User: The target is 2-C-methyl-D-erythritol 4-phosphate cytidylyltransferase from an unclassified Blautia, possibly just one domain: MNYAIILSGGIGTRMQMGDFPKQYLEVEKKPILLYTLEQFQKSSAVEKIVIVAADAWREKIRGWMEEDGITKFLAFADAGDTRQESIHNGLTVCMEDSVSENDGVIIHDGVRPLVSEQLIGDCLAALADHEAVCRCCR

The starting minibinder is: QSLRFVILGPPSRIYDPETGRPYSPRYFIARLEGDTIKVVAAEGGSVEFTLEEIPEEDDEDIDEDIQEFVERLRQ

Predicted complex (target, then binder):
Amino acid sequence: MNYAIILSGGIGTRMQMGDFPKQYLEVEKKPILLYTLEQFQKSSAVEKIVIVAADAWREKIRGWMEEDGITKFLAFADAGDTRQESIHNGLTVCMEDSVSENDGVIIHDGVRPLVSEQLIGDCLAALADHEAVCRCCR
Amino acid sequence: QSLRFVILGPPSRIYDPETGRPYSPRYFIARLEGDTIKVVAAEGGSVEFTLEEIPEEDDEDIDEDIQEFVERLRQ
Repeated sequence: MNYAIILSGGIGTRMQMGDFPKQYLEVEKKPILLYTLEQFQKSSAVEKIVIVAADAWREKIRGWMEEDGITKFLAFADAGDTRQESIHNGLTVCMEDSVSENDGVIIHDGVRPLVSEQLIGDCLAALADHEAVCRCCR
Repeated sequence: QSLRFVILGPPSRIYDPETGRPYSPRYFIARLEGDTIKVVAAEGGSVEFTLEEIPEEDDEDIDEDIQEFVERLRQ
């Protein structure tokens, strides 16, 4: 089973002085975040999606996911002050859902919609292959 | 042992520790060691560094990705 952690915290130095968080800008009447989420929703390699997002945006994101048919959503994780904290918070949510050593986790920025199902699958396959090689070396 | 995960991102330039030459992997494989995220592999080979050592993308890189996506969407 594979989890996706989608980073949508966008509150670091790049959101200074009234800048609008780019992952929530709409292109063709749909937020960029949703275009990104659709790629993970469509992927046969991903079963559960965790979204790292600030509290202020969570209600809006839920509404968007319902309208767009995102069904793999598991939970939100807290946005951190750094990318590392955000990743750690997302991983914590996966561990609370009982992620195991046989499960994969893929992490991607919600602001970057140019991602393909093929790339998602290739990355998760590379992760699985890396784990198998390490076990054989014991 | 520690949970391993893959970080998918835009091409980032990192430097081969043996040759000093730049390359741009499509993904990194990392593990959580306590509170530290340690990158243990990248596309193209094994590496070892902390996540902080990967250059952060700036707003121009993000804007370029969004612009390319918009162009593809309109075609």

Where do they meet?

Advisor: The binder's first strand pairs with the target's strand at Val105 and Ile107, while binder Arg26, Tyr27 and Ile29 lie against the target helix running from Leu119 to His130. The binder's second helix covers target Tyr35 and the loop around Pro113, with salt bridges to target Lys22, Glu28 and Arg112. All structures and binding outcomes here are computed, not measured.

User: For the first step, is F5Y + R26K + I29M + L73A going to bind worse?

Advisor: Yes, it is predicted to. Binder Tyr5 keeps the old contacts and Met29 adds target Ala126, but Lys26 lets go of target Leu119, and Ala73 is too short for target Tyr35. Lost packing may explain the decline. The starting design remains the parent sequence.

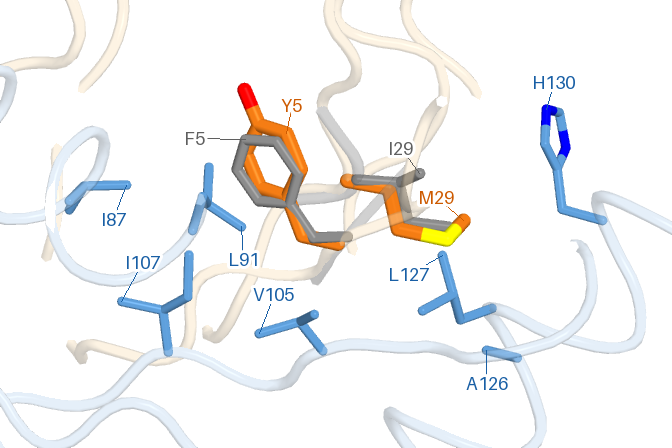
F5Y and I29M near target Leu91, Ile107 and Leu127, with old side chains gray, new ones orange and target residues blue. Only one of the repeated predictions is pictured each time, with dashes for its possible hydrogen bonds; only those that persist from model to model count as bonds in the text.

User: Is I7R + V40I + F69N + L73I favourable or unfavourable?

Advisor: Unfavourable, by prediction. Binder Arg7 forms a salt bridge with target Asp109 but sits near the like charge of target Arg83. Polar Asn69 also gives up the phenylalanine's packing on target Tyr35. Either could contribute.

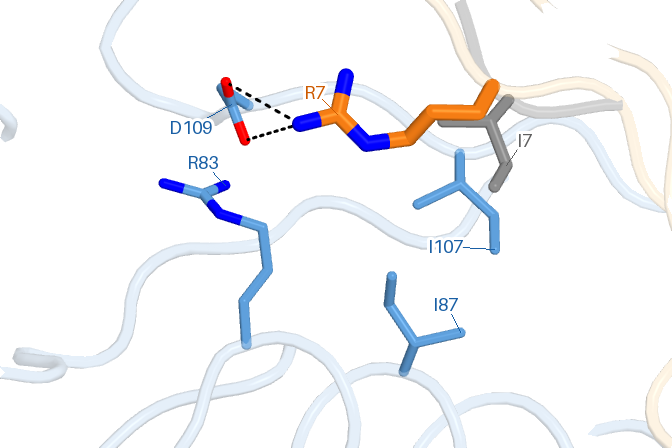
I7R with target Arg83, Ile107 and Asp109.

User: I'm tempted to drop R4P + V6P + E57Y + R72Q. Would I miss a better binder?

Advisor: No, predicted binding declines, and the pose changes. Binder Val6 hydrogen-bonds through its backbone to target Val105 and Ile107, whereas proline lacks an amide hydrogen and plausibly breaks that pairing. Neither new proline holds a steady contact, though binder Tyr57 finds target Ile11, Arg83 and Asp109.

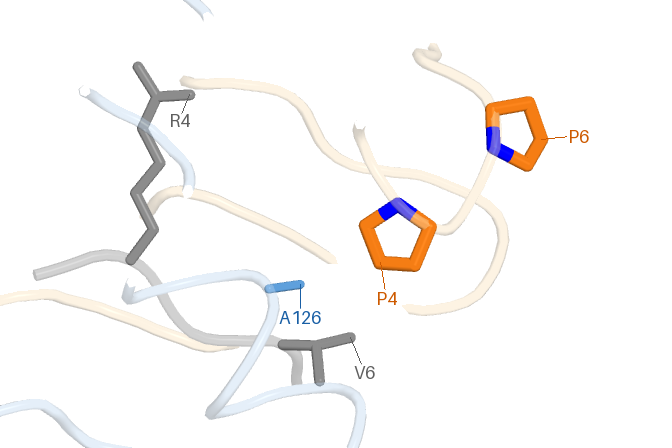
R4P and V6P with target Ala126, the old binder laid onto the new pose.

User: R13P + I62E would impair recognition. True?

Advisor: Not true; predicted recognition stays steady. Binder position 13 has no lasting contact either way. Glu62 still packs on target Val111 and adds salt bridges to target Arg14 and Lys22, without evident benefit. The parent sequence is unchanged.

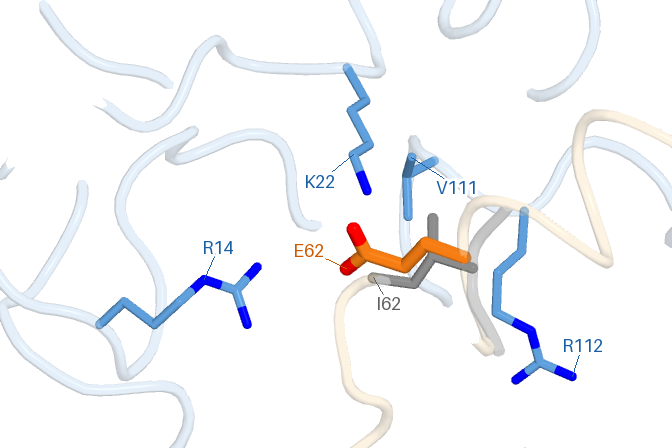
I62E with target Arg14, Lys22 and Val111.

User: Will R4H + L8I bind worse?

Advisor: No, the prediction is better, making this the parent sequence. Binder position 4 moves from target Leu127 to Glu131. Ile8 loses target Leu119 but keeps Ile106, His108 and the backbone pairing, and its branched side chain may suit the strand. Binder Arg26 also gains a salt bridge with target Asp122. Neither mutation can take sole credit.

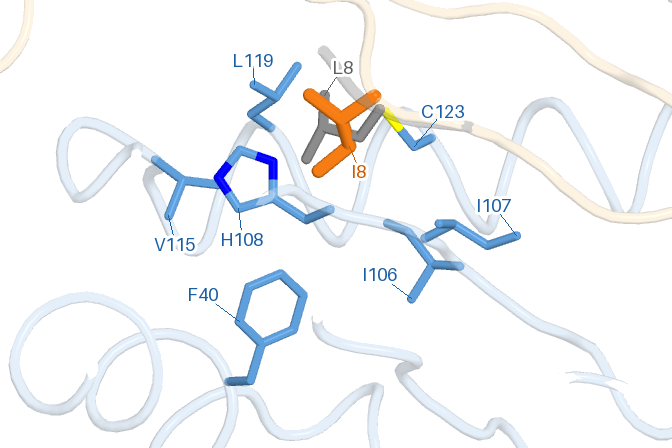
L8I with target Ile106, His108 and Leu119.

User: How would you class P10I + P11I + Y27H + E52Q?

Advisor: As unfavourable for predicted binding. Binder positions 10, 11 and 52 only graze the target. His27 keeps target Cys123 but loses Ala126, and neighbouring Arg26 releases target Leu119 and Asp122, suggesting a looser hold on that helix.

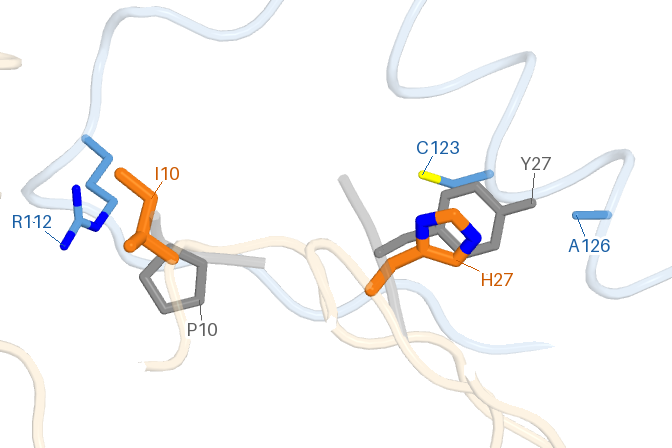
Y27H and P10I with target Arg112, Cys123 and Ala126.

User: Would skipping V6A + I62E cost me a better binder?

Advisor: No, it is expected to bind about the same, so the parent sequence stays. Binder Ala6 loses target Ile106 and Cys123 but preserves the backbone hydrogen bonds, which may matter more. Glu62 pairs with target Lys22 and could be masking a small cost.

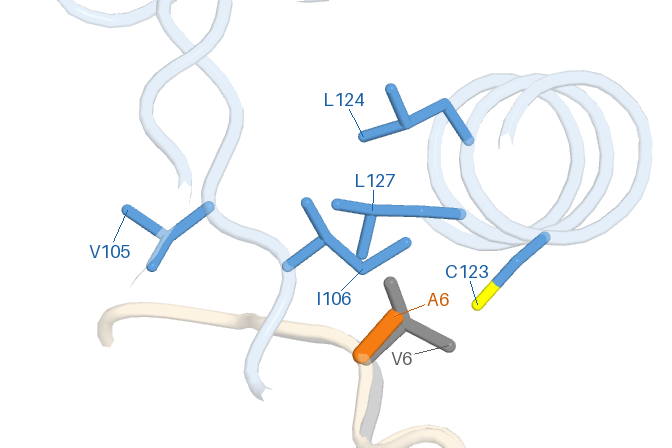
V6A with target Ile106, Cys123 and Leu127.

User: Is it true that P11I + Y27S + G34T + F69I would impair recognition?

Advisor: True, predicted recognition falls sharply. In the parent sequence, binder Tyr27 covers target Cys123 and Ala126, and Phe69 covers target Tyr35, Pro113 and Leu114. Removing both rings may be too much, but no reliable pose emerges to test that idea.

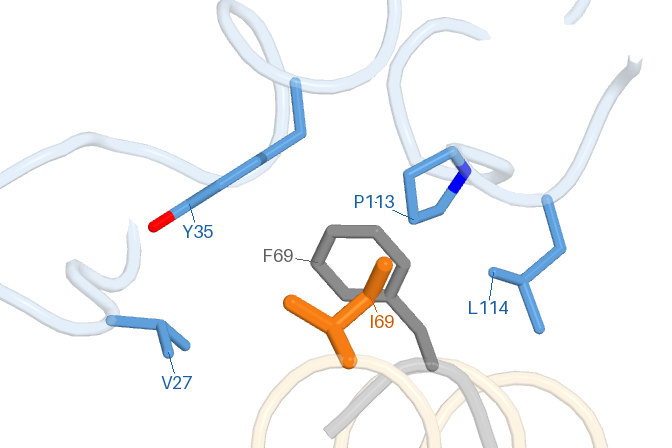
F69I with target Tyr35, Pro113 and Leu114.

User: Is R26Y + L32H going to bind worse?

Advisor: Yes, far worse in the prediction, with a shifted pose. Uncharged binder Tyr26 cannot keep the salt bridge to target Asp122 and also leaves Leu119. Binder position 32 moves from target His88 to Met95, and Ile37 loses target Gln84, so the disruption spreads.

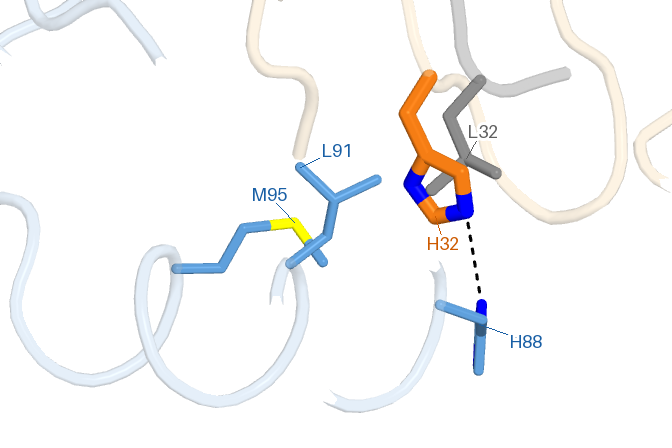
L32H with target His88, Leu91 and Met95.

User: Is V6L + Y27L favourable?

Advisor: The prediction is unfavourable. Binder Leu6 keeps valine's contacts, but Leu27 no longer settles on target Cys123 and Ala126, and Arg26 loses both its partners. A flat ring seems to fit this helix better.

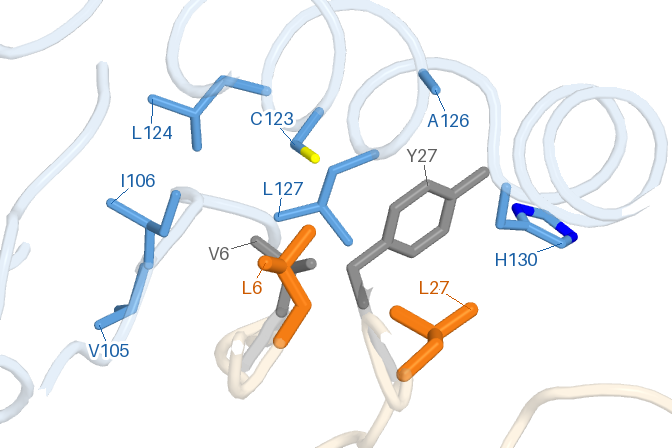
V6L and Y27L with target Ile106, Cys123 and Ala126.

User: If I drop L51F + I54V, do I miss an improvement?

Advisor: No, modelled binding is about equal. Binder Phe51 trades target Arg83 and Gln84 for Ile87, while Val54 loses a backbone hydrogen bond to target Arg83. This patch appears tolerant, and the parent sequence stands.

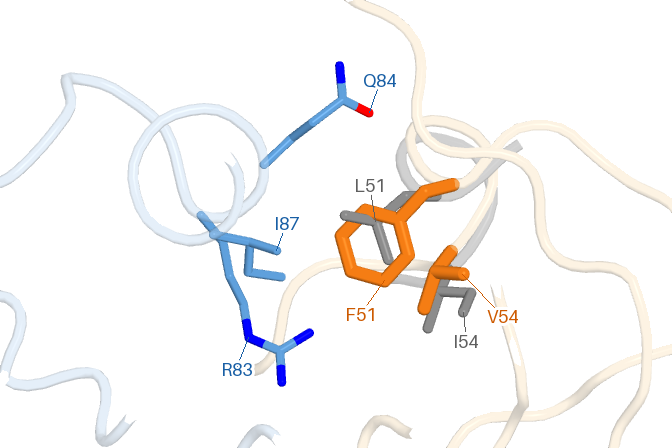
L51F and I54V with target Arg83, Gln84 and Ile87.

User: Y27F + A41V would harm recognition. True?

Advisor: Not true; it is predicted to hold level. Binder Phe27 covers target Cys123 and Ala126 as tyrosine does, so the hydroxyl looks dispensable. Val41 reaches target His130 without a clear gain, and neither mutation carries forward.

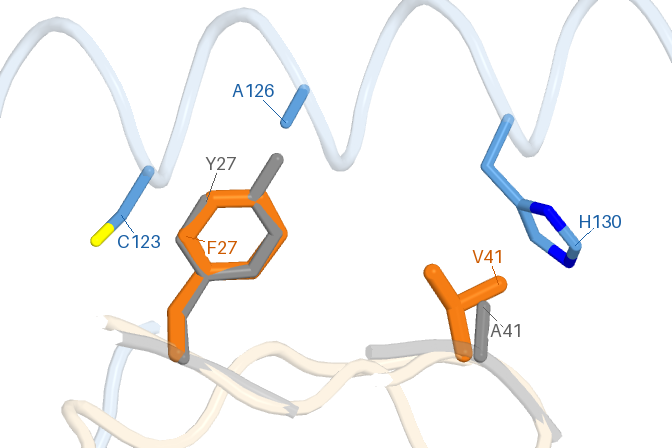
Y27F and A41V with target Cys123, Ala126 and His130.

User: Does D58S + I62E bind worse?

Advisor: No, about equally by prediction. Binder Ser58 gives up only a glancing contact with target Arg14, and Glu62 again bridges to target Lys22. The parent sequence is retained.

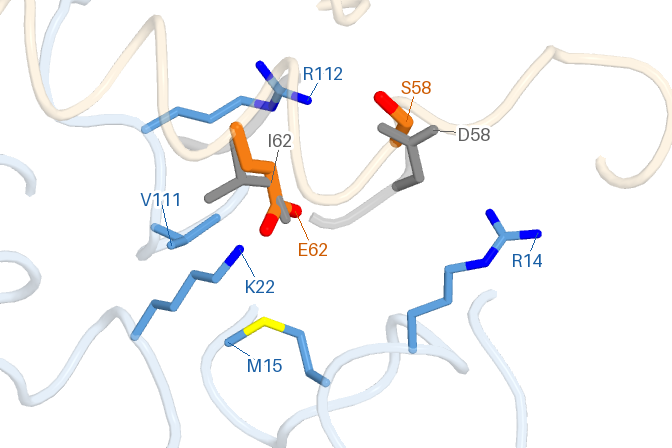
I62E and D58S with target Arg14, Lys22 and Val111.

User: Favourable or unfavourable: P55D + D58M + I62E + I66L?

Advisor: Favourable in the prediction, and it becomes the parent sequence. Binder Asp55 turns a marginal contact with target Arg83 into a salt bridge. Met58 packs on target Arg112 and hydrogen-bonds to it through the backbone, while Leu66 adds target Val111 and Pro113. Glu62 pairs with target Lys22, but its earlier neutral results suggest the gain depends on the other mutations.

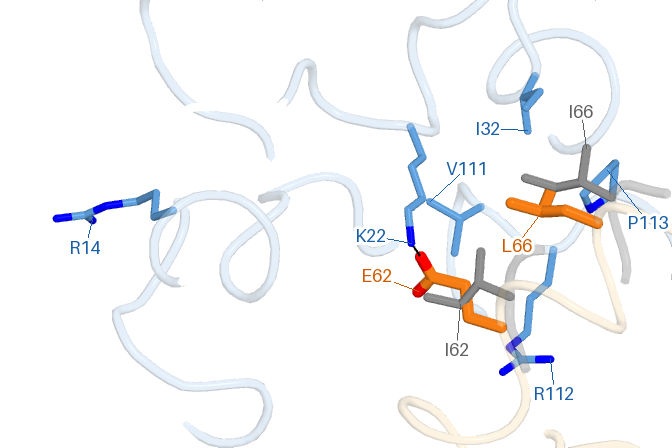
I66L and I62E with target Lys22, Ile32, Val111 and Pro113.

User: Could I leave out V6M + F69L without losing a better binder?

Advisor: Yes, predicted binding drops steeply. Binder Met6 adds target Ala126 and Leu69 adds target Val27 and Leu114, while Met58 and Leu66 lose their packing on target Arg112 and Pro113, respectively. The contacts don't readily explain so large a fall.

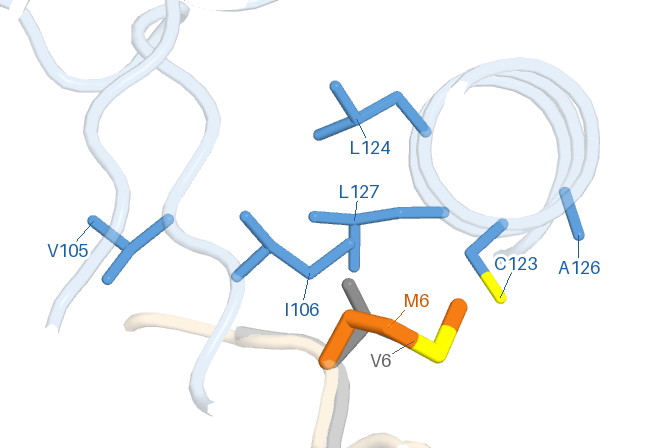
V6M with target Ile106, Cys123, Ala126 and Leu127.

User: Would F5L + R26E impair recognition?

Advisor: Yes, according to the prediction. Binder Leu5 keeps target Val105 and Ile107 but falls short of Ile87 and Leu91. Glu26 still touches target Leu119, yet its reversed charge cannot pair with target Asp122. Both losses probably count.

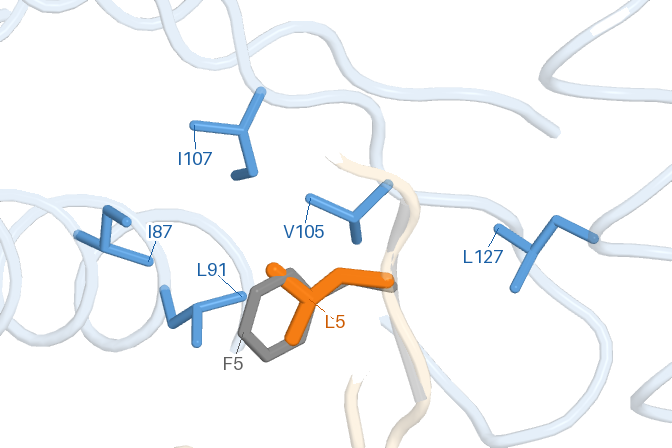
F5L with target Ile87, Leu91, Val105 and Ile107.

User: Is G9A + L32G going to bind worse?

Advisor: No, it is predicted to bind better and becomes the parent sequence. Binder Ala9 makes no steady contact, and Gly32 surrenders leucine's packing on target His88 and Leu91. However, binder Thr36 gains a backbone hydrogen bond to that histidine and Ile37 packs against it. Removing bulk may let this strand settle closer, though an indirect effect of Ala9 is possible.

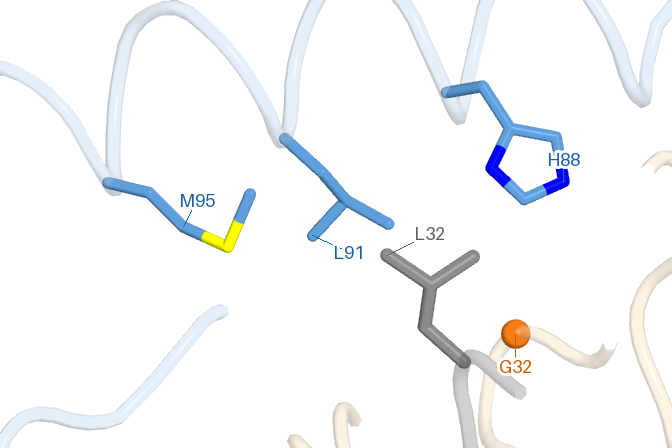
L32G with target His88, Leu91 and Met95.

User: Which design is best overall?

Advisor: The one carrying R4H + L8I + G9A + L32G + P55D + D58M + I62E + I66L. It is predicted to bind far better than the start, with a confidently modelled interface.

Its sequence is: QSLHFVIIAPPSRIYDPETGRPYSPRYFIARGEGDTIKVVAAEGGSVEFTLEEIDEEMDEDEDEDLQEFVERLRQ

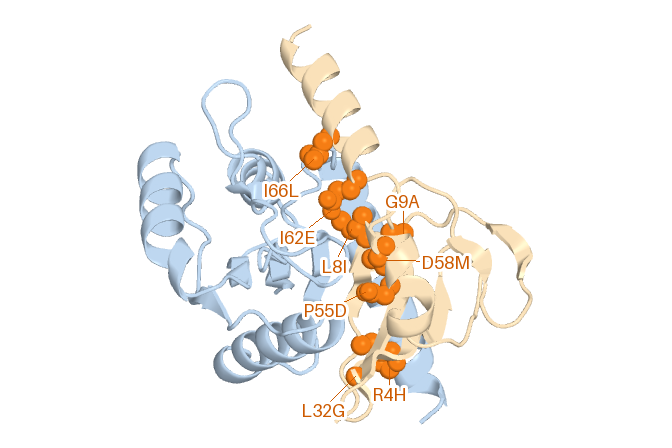
The whole final complex, target pale blue and binder pale orange, with side chains that differ from the start as orange spheres.

User: So what does this target want?

Advisor: The predictions favor a binder strand paired with target Val105 and Ile107, with phenylalanine at binder position 5, a small residue such as valine at 6, and isoleucines at 7 and 8. Against the nearby target helix, they favor binder His4 by Glu131, Arg26 opposite Asp122, and tyrosine or phenylalanine at 27. Glycine at binder position 32 appears to suit the area by target His88.

In the binder's helices, they favor Leu66, Phe69 and Leu73 over the hydrophobic patch around target Tyr35 and Pro113, with acidic residues facing target Lys22, Arg83 and Arg112.

Proline in the pairing strand, longer side chains at binder position 6, and replacements for Arg26, Phe69 or the tyrosine-sized ring at 27 all accompany weaker predicted binding. Since mutations always come in groups, these preferences are inferences, and an added contact is no guarantee of a predicted gain.